# Editing a minibinder against bacterial HU

The site on HU, a bacterial DNA-binding protein, poses a problem of mixed chemistry. A binder must cover nonpolar side chains spread over helices and strands while accommodating the charged residues and exposed backbone among them.

Target sequence: MNKSELVEAMAAAADISKASAERALDGATSAISGALKAGDQVTIVGFGSFLVGERGARMGRNPRTGESIQIKASKSPKFRAGKALKDAVN

Starting design, a 75-residue helical minibinder: SEEDEEFRELLKEMAKSIKEEAKEIKKMARKSGNEEAGRIALAILNIMALIVAIMYAKNGGDEEEFNENFSLDDE

Here is the predicted structure of the unmutated complex.
């Protein structure tokens, strides 16, 4: 499925124009982006969750001088399929 | 910007995680014999991957390149 197919399905389900459905999809993706940038979890009940964990700052070493340098903390994103979905497959 | 690039990298990692989850779903379906439930779950994961691709493009990423590298289409 591609974006156009998803937009058409949304338009049909809600009985709205494709233009309105596309604006709604853009709003949804913007909201999800904002939540992930804030480090929040996004859960779509029945489907799954977009998660953002953090990997802590850690120390590295400058190989030329042997001096310790700090490696910047990073994010650890993960998607998990919903429990109901996994239970149905088992 | 550096923040935009960092977010694009986050989205790439998210897409990889979805792809790994899809591999686990295929494995579970094969073990359980619940092939129809497995196909439905993979269709949902394809929609989630599409959402990630849309976010990637909106944040300055090349959507065609992204879709080629993180597609689940061999399902």

Nothing here is measured in a lab: both structures and outcomes come from computational prediction. Each round edits the running best and is compared with it.

## Round 1: A29W/I44W

A29W/I44W seems not to matter for predicted binding, so the starting design stays. Binder position 29 only grazes target Val89, whether as alanine or tryptophan. In the binder's second helix, Trp44 keeps contact with target Phe47 but loses Leu85, so the added bulk finds no new partner.

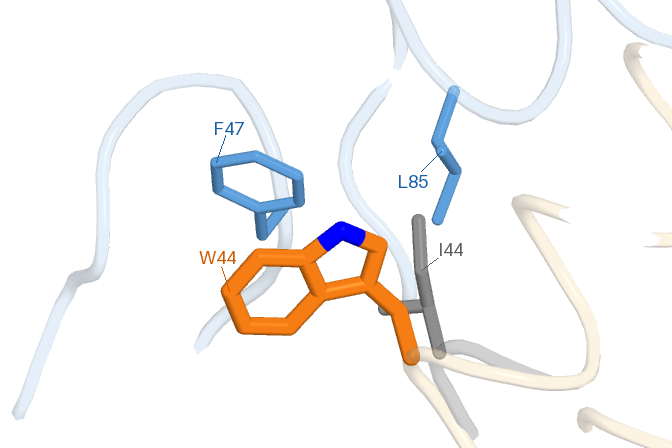
I44W beside target Phe47 and Leu85, with the old side chain in gray, the new one in orange and target residues in blue. Throughout, dashed lines are the polar contacts of just the one model drawn; a bond that most other predictions lack is treated as absent in the text.

## Round 2: M28T/M48F/M55A

When M28T/M48F/M55A is introduced, predicted binding holds steady, and the edits are set aside. Binder Phe48 adds target Phe47 and Gly48 to the methionine's contacts, while Ala55 gives up most of the packing against target Thr29, Ile32 and Ser33. Binder position 28 shifts from target Lys86 to Val89 and Asn90. Gains and losses may cancel.

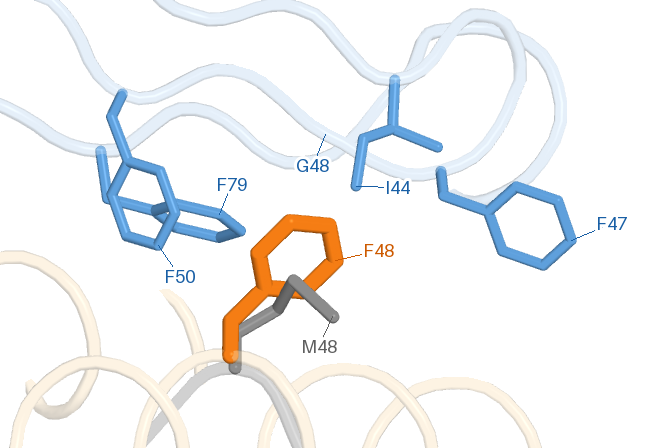
M48F among target Ile44, Phe47, Gly48, Phe50 and Phe79.

## Round 3: L10F/N34K

With L10F/N34K in place, the binder is predicted to outperform the running best, and both edits are kept. In the first helix, binder Phe10 retains the leucine's contacts with target Val52 and Pro77 and also reaches Leu36 and Lys75. In the binder's loop, Lys34 keeps a hydrogen bond to the backbone of target Asn90 but loses the one to Val89. The ring plausibly fills a nonpolar patch more fully, though neither edit is tested alone.

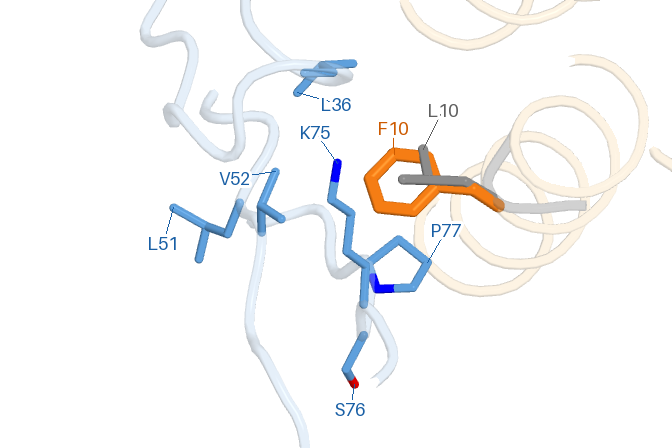
L10F beside target Leu36, Val52, Lys75 and Pro77.

## Round 4: K58Q/E75Q

In terms of modelled binding, K58Q/E75Q makes the binder superior to the running best, and the pair carries forward. Binder Gln58, in the second helix, keeps a hydrogen bond to target Thr29 but drops the lysine's bonds to Ser30 and Asp26, including a salt bridge. The binder's terminal residue 75 has no lasting target contact in either form. The contacts do not explain this gain.

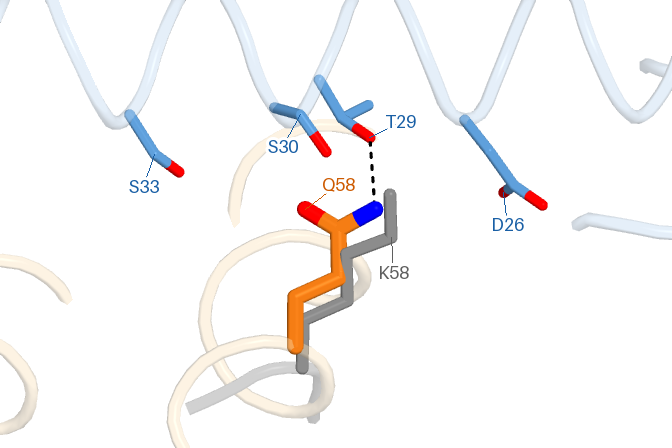
K58Q near target Asp26, Thr29, Ser30 and Ser33.

## Round 5: F10I/I18P/I54Q

F10I/I18P/I54Q yields a much looser binder in the prediction and is discarded. Beforehand, binder Phe10 covers the patch around target Val52, binder Ile18 meets target Phe79, and binder Ile54 lies against target Lys3, Leu25 and Thr29. The variant cannot be placed reliably, so its contacts are unknown. Proline may disrupt the first helix, and the other edits may weaken nonpolar packing.

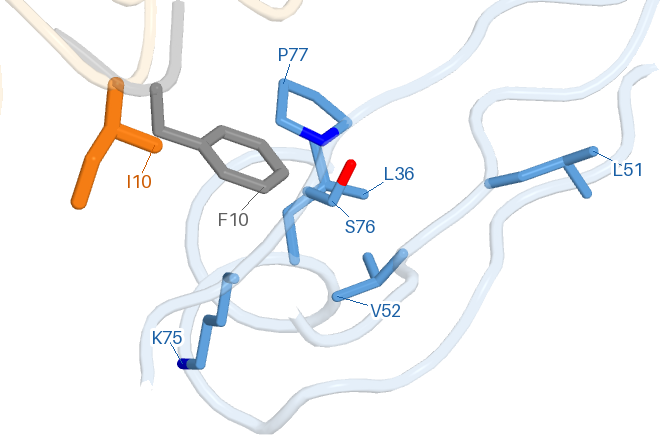
F10I, with the variant laid onto the earlier design's pose, near target Leu36, Val52, Lys75 and Pro77.

## Round 6: F10D/Q58K

F10D/Q58K seems to hurt predicted binding badly and is dropped. Of the ring's partners, binder Asp10 retains only target Pro77. Binder Lys58 recovers hydrogen bonds to target Ser30 and the Asp26 backbone. Since earlier designs accommodate that lysine, the likelier main cause is a short, charged side chain facing a nonpolar patch.

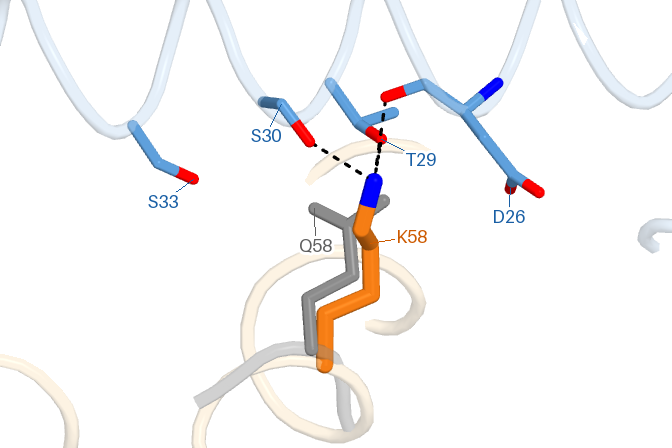
Q58K near target Asp26, Thr29, Ser30 and Ser33.

## Round 7: F7A/Q58E

When F7A/Q58E is introduced, predicted binding declines, so the running best stands. Binder Phe7, in the first helix, rests against target Ser33, Leu36 and Lys37, and alanine loses all of these. Binder Glu58 still bonds to target Thr29 but brings a negative charge close to Asp26. Lost packing and repulsion could both contribute.

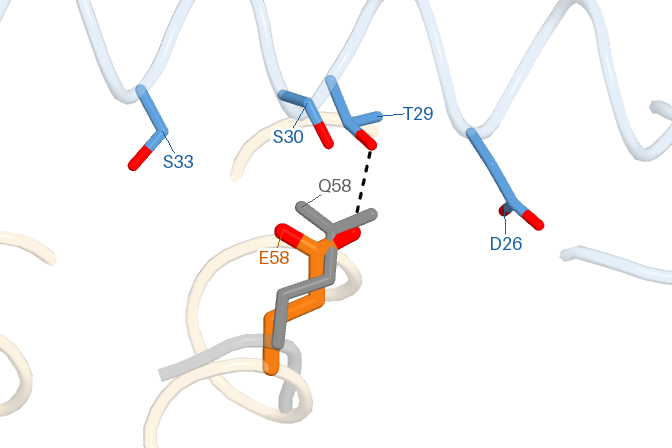
Q58E beside target Asp26, Thr29, Ser30 and Ser33.

## Round 8: M14W/S17K/I25V

With M14W/S17K/I25V in its first helix, the binder is expected to underperform the running best, and the edits are not kept. Binder Trp14 gains target Leu36, Val52 and backbone hydrogen bonds, but loses Phe79. Binder Lys17 lacks the serine's hydrogen bond to the target Phe79 backbone, while binder Val25 still touches target Val89. The hold around Phe79 may matter more than the added contacts.

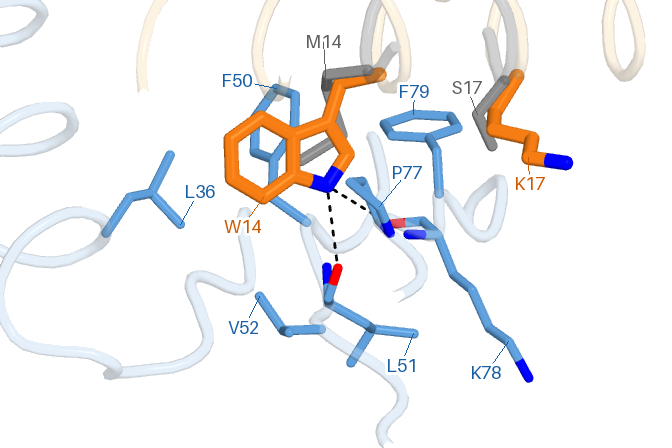
M14W and S17K against target Leu36, Phe50, Val52, Pro77, Lys78 and Phe79.

## Round 9: A41G/I44T

For computed binding, A41G/I44T leaves the binder on par with the running best, which stays unchanged. Binder Gly41 nearly loses touch with target Leu85, although binder Ile25 now reaches it. Binder Thr44, branched like isoleucine, keeps both target Phe47 and Leu85, suggesting that this position tolerates a hydroxyl.

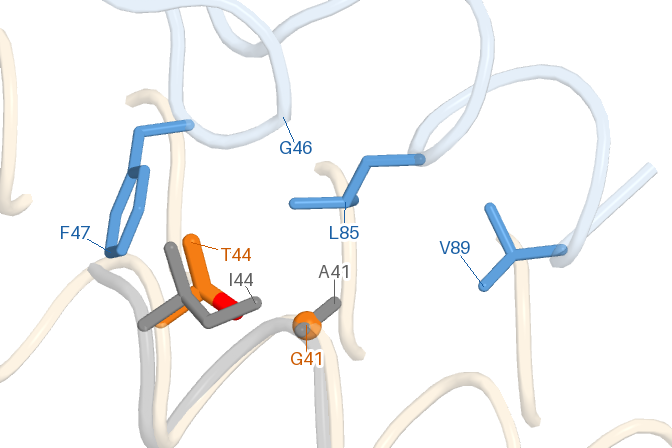
I44T and A41G near target Gly46, Phe47, Leu85 and Val89.

## Round 10: E13R/S17N/I54V

E13R/S17N/I54V is predicted to yield a looser binder and is left behind. Binder Arg13 adds a hydrogen bond to the backbone of target Lys75, and binder Asn17 bonds to the backbone of target Pro77 instead of Phe79. The shorter binder Val54 no longer reaches target Leu25. As in round 8, losing the serine's bond accompanies a decline, but reduced packing could also be responsible.

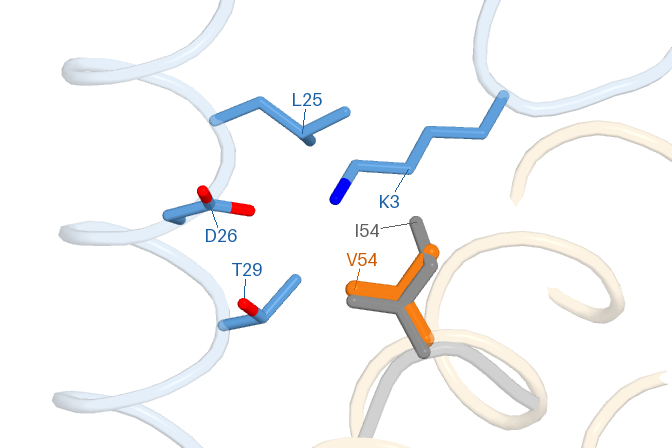
I54V beside target Lys3, Leu25, Asp26 and Thr29.

## Round 11: F7M/A37R/V52T

F7M/A37R/V52T appears to harm modelled binding and is not adopted. Binder Met7 keeps the phenylalanine's partners, binder Arg37 touches target Ala88 as alanine does, and binder Thr52 only brushes target Phe50, where valine sits snugly. These small contact changes explain little, though added polarity and the loss of a rigid ring may be costly.

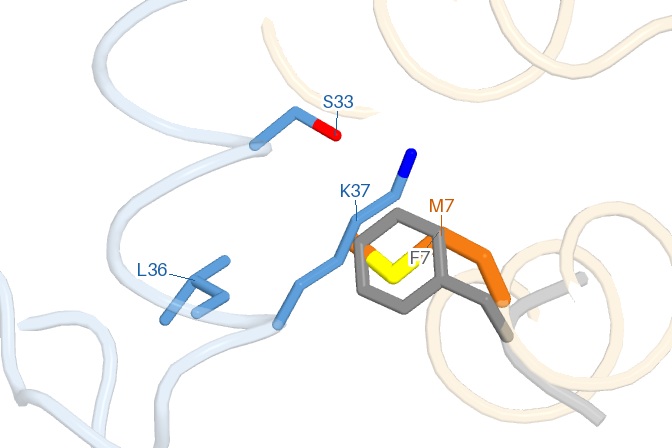
F7M against target Ser33, Leu36 and Lys37.

## Round 12: F7I/M14V/L50V

When F7I/M14V/L50V enters the running best, predicted binding falls sharply, and the edits are rejected. Binder Ile7 loses target Ser33 and Leu36, binder Val14 loses target Lys78 and Phe79, and binder Val50 trades target Leu6 for Met1. All remain hydrophobic, which suggests that reach and shape matter too. Side chains branched at the beta carbon also tend to suit helices less well.

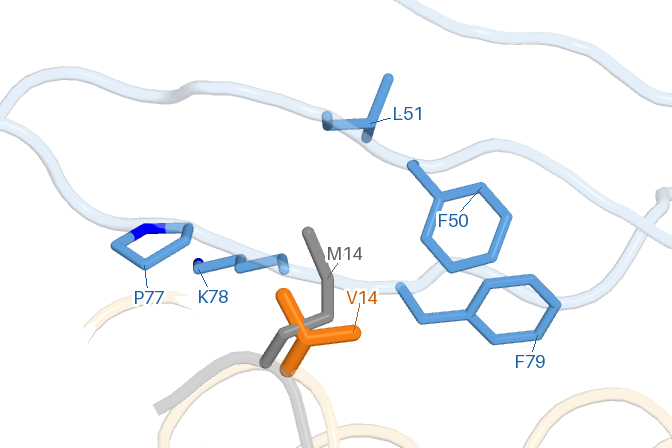
M14V near target Phe50, Pro77, Lys78 and Phe79.

## Round 13: A37I/I47M

With A37I/I47M in its second helix, the binder underperforms the running best in the prediction, so neither edit stays. Binder Ile37 adds target Val89, and binder Met47 adds target Met1 while keeping Phe47. However, binder Ile25 and Ala29 both lose target Val89. The larger residue at binder position 37 may displace existing packing.

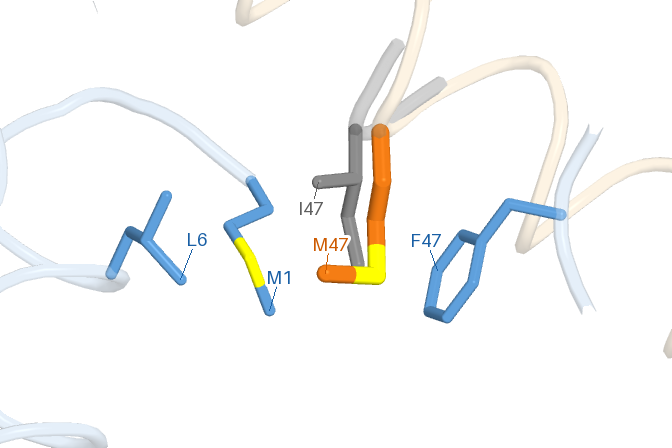
I47M beside target Met1, Leu6 and Phe47.

## Round 14: M14A/I18Y/E21K

In terms of expected binding, M14A/I18Y/E21K makes the binder far inferior to the running best, which is retained. Binder Ala14 keeps only target Pro77, while binder Tyr18 still meets target Phe79. Binder Lys21 loses all of the glutamate's contacts, including a salt bridge with target Lys86 and a hydrogen bond to the Ala81 backbone. Stripping away packing and reversing a charge beside basic residues probably both hurt.

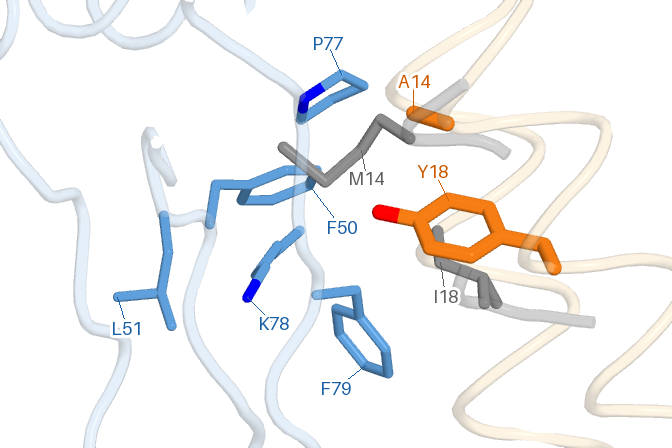
M14A and I18Y near target Phe50, Pro77, Lys78 and Phe79.

## Round 15: I44T/A49N/N59H

I44T/A49N/N59H yields a tighter binder in the model and becomes the running best. Binder His59 preserves the hydrogen bond to target Lys37 and now also lies against that residue. Binder Thr44 keeps the isoleucine's partners, and binder position 49 makes no stable target contact before or after. The histidine ring is a plausible contributor, but its effect is not isolated.

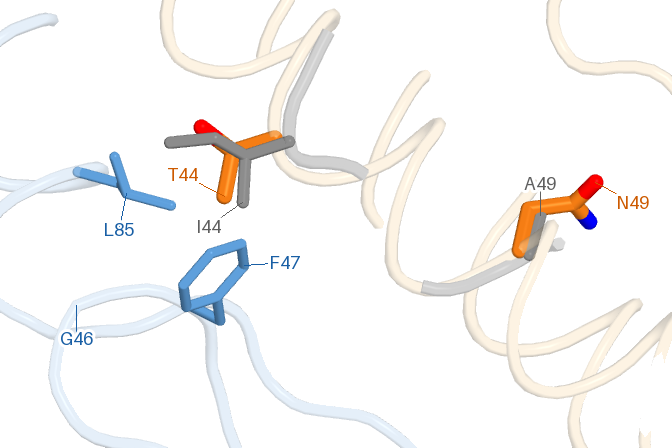
I44T and A49N with target Gly46, Phe47 and Leu85.

## Round 16: I47Y/L50D

I47Y/L50D seems to weaken predicted binding and is dropped. Binder Tyr47 keeps target Phe47 and adds Met1. Binder Asp50 retains target Met1 but loses Asn2, Lys3 and Leu6, and binder Ile54 loses target Leu25. A carboxylate is probably a poor substitute for leucine here, although round 13 also pairs a replacement of binder Ile47 with a decline.

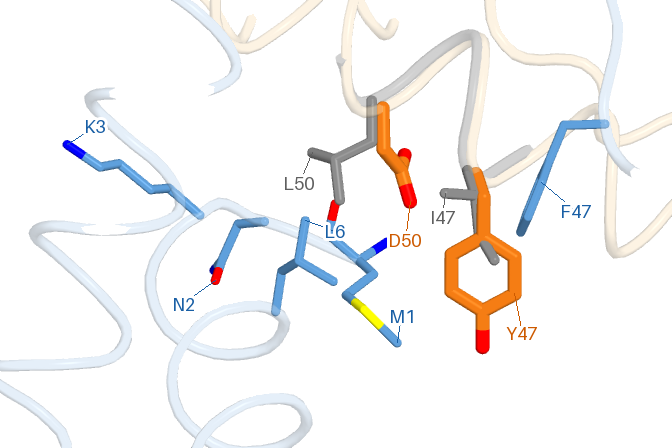
L50D and I47Y near target Met1, Asn2, Lys3, Leu6 and Phe47.

## Round 17: I51L/N67L/N69R

When I51L/N67L/N69R is introduced, predicted binding improves, and the edits are kept. In the third helix, binder Leu67 makes a new contact with target Asn2, and the unedited binder Glu63 gains a hydrogen bond to the target Lys3 backbone. Binder position 51 still touches the target only lightly, and position 69 has no persistent contact. Drawing the third helix into the interface may explain the gain.

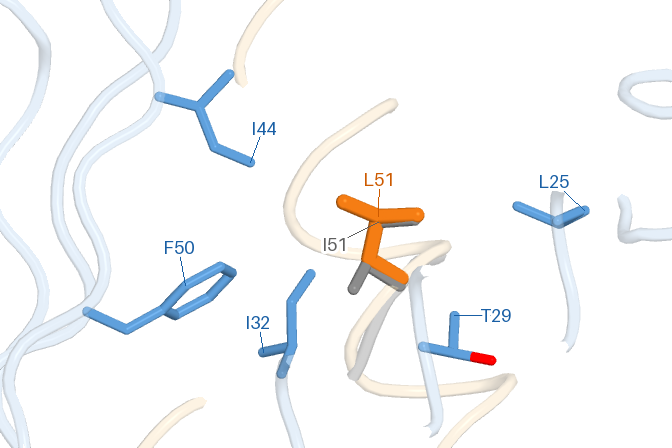
I51L among target Leu25, Thr29, Ile32, Ile44 and Phe50.

## The final design

The overall best comes from round 17 and carries L10F/N34K/I44T/A49N/I51L/K58Q/N59H/N67L/N69R/E75Q. It is predicted to bind far better than the start, with a confidently modelled interface.

Final sequence: SEEDEEFREFLKEMAKSIKEEAKEIKKMARKSGKEEAGRIALATLNIMNLLVAIMYAQHGGDEEEFLERFSLDDQ

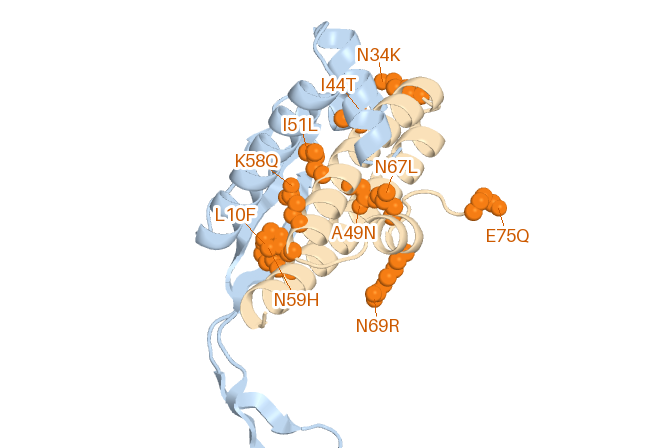
The whole final complex, with the target in pale blue, the binder in pale orange and side chains that differ from the start as orange spheres.

## What this target wants from a binder

Because the edits come in groups, preferences at single positions are inferences. Along the binder's first helix, the predictions favor phenylalanine at 7 and 10, covering target Leu36, Val52 and Pro77, and a long, flexible methionine at 14, reaching target Phe50 and Phe79. They also favor binder Ser17 for its bond to the target Phe79 backbone, and binder Glu21 opposite target Lys86.

In the binder's second helix, the favored design keeps nonpolar Ile47, Met48, Leu50, Val52, Ile54 and Met55, followed by neutral Gln58 at target Thr29 and histidine at binder position 59 against target Lys37. Binder position 44 appears tolerant, and binder Leu67 extends the interface to the target's amino terminus.

The predictions disfavor designs with aspartate at binder position 10 or 50, smaller side chains at 7 or 14, bulk at 37, positive charge at 21, or proline within the first helix. Extra contacts tend not to help when they come at the expense of existing ones around target Phe79 or Val89.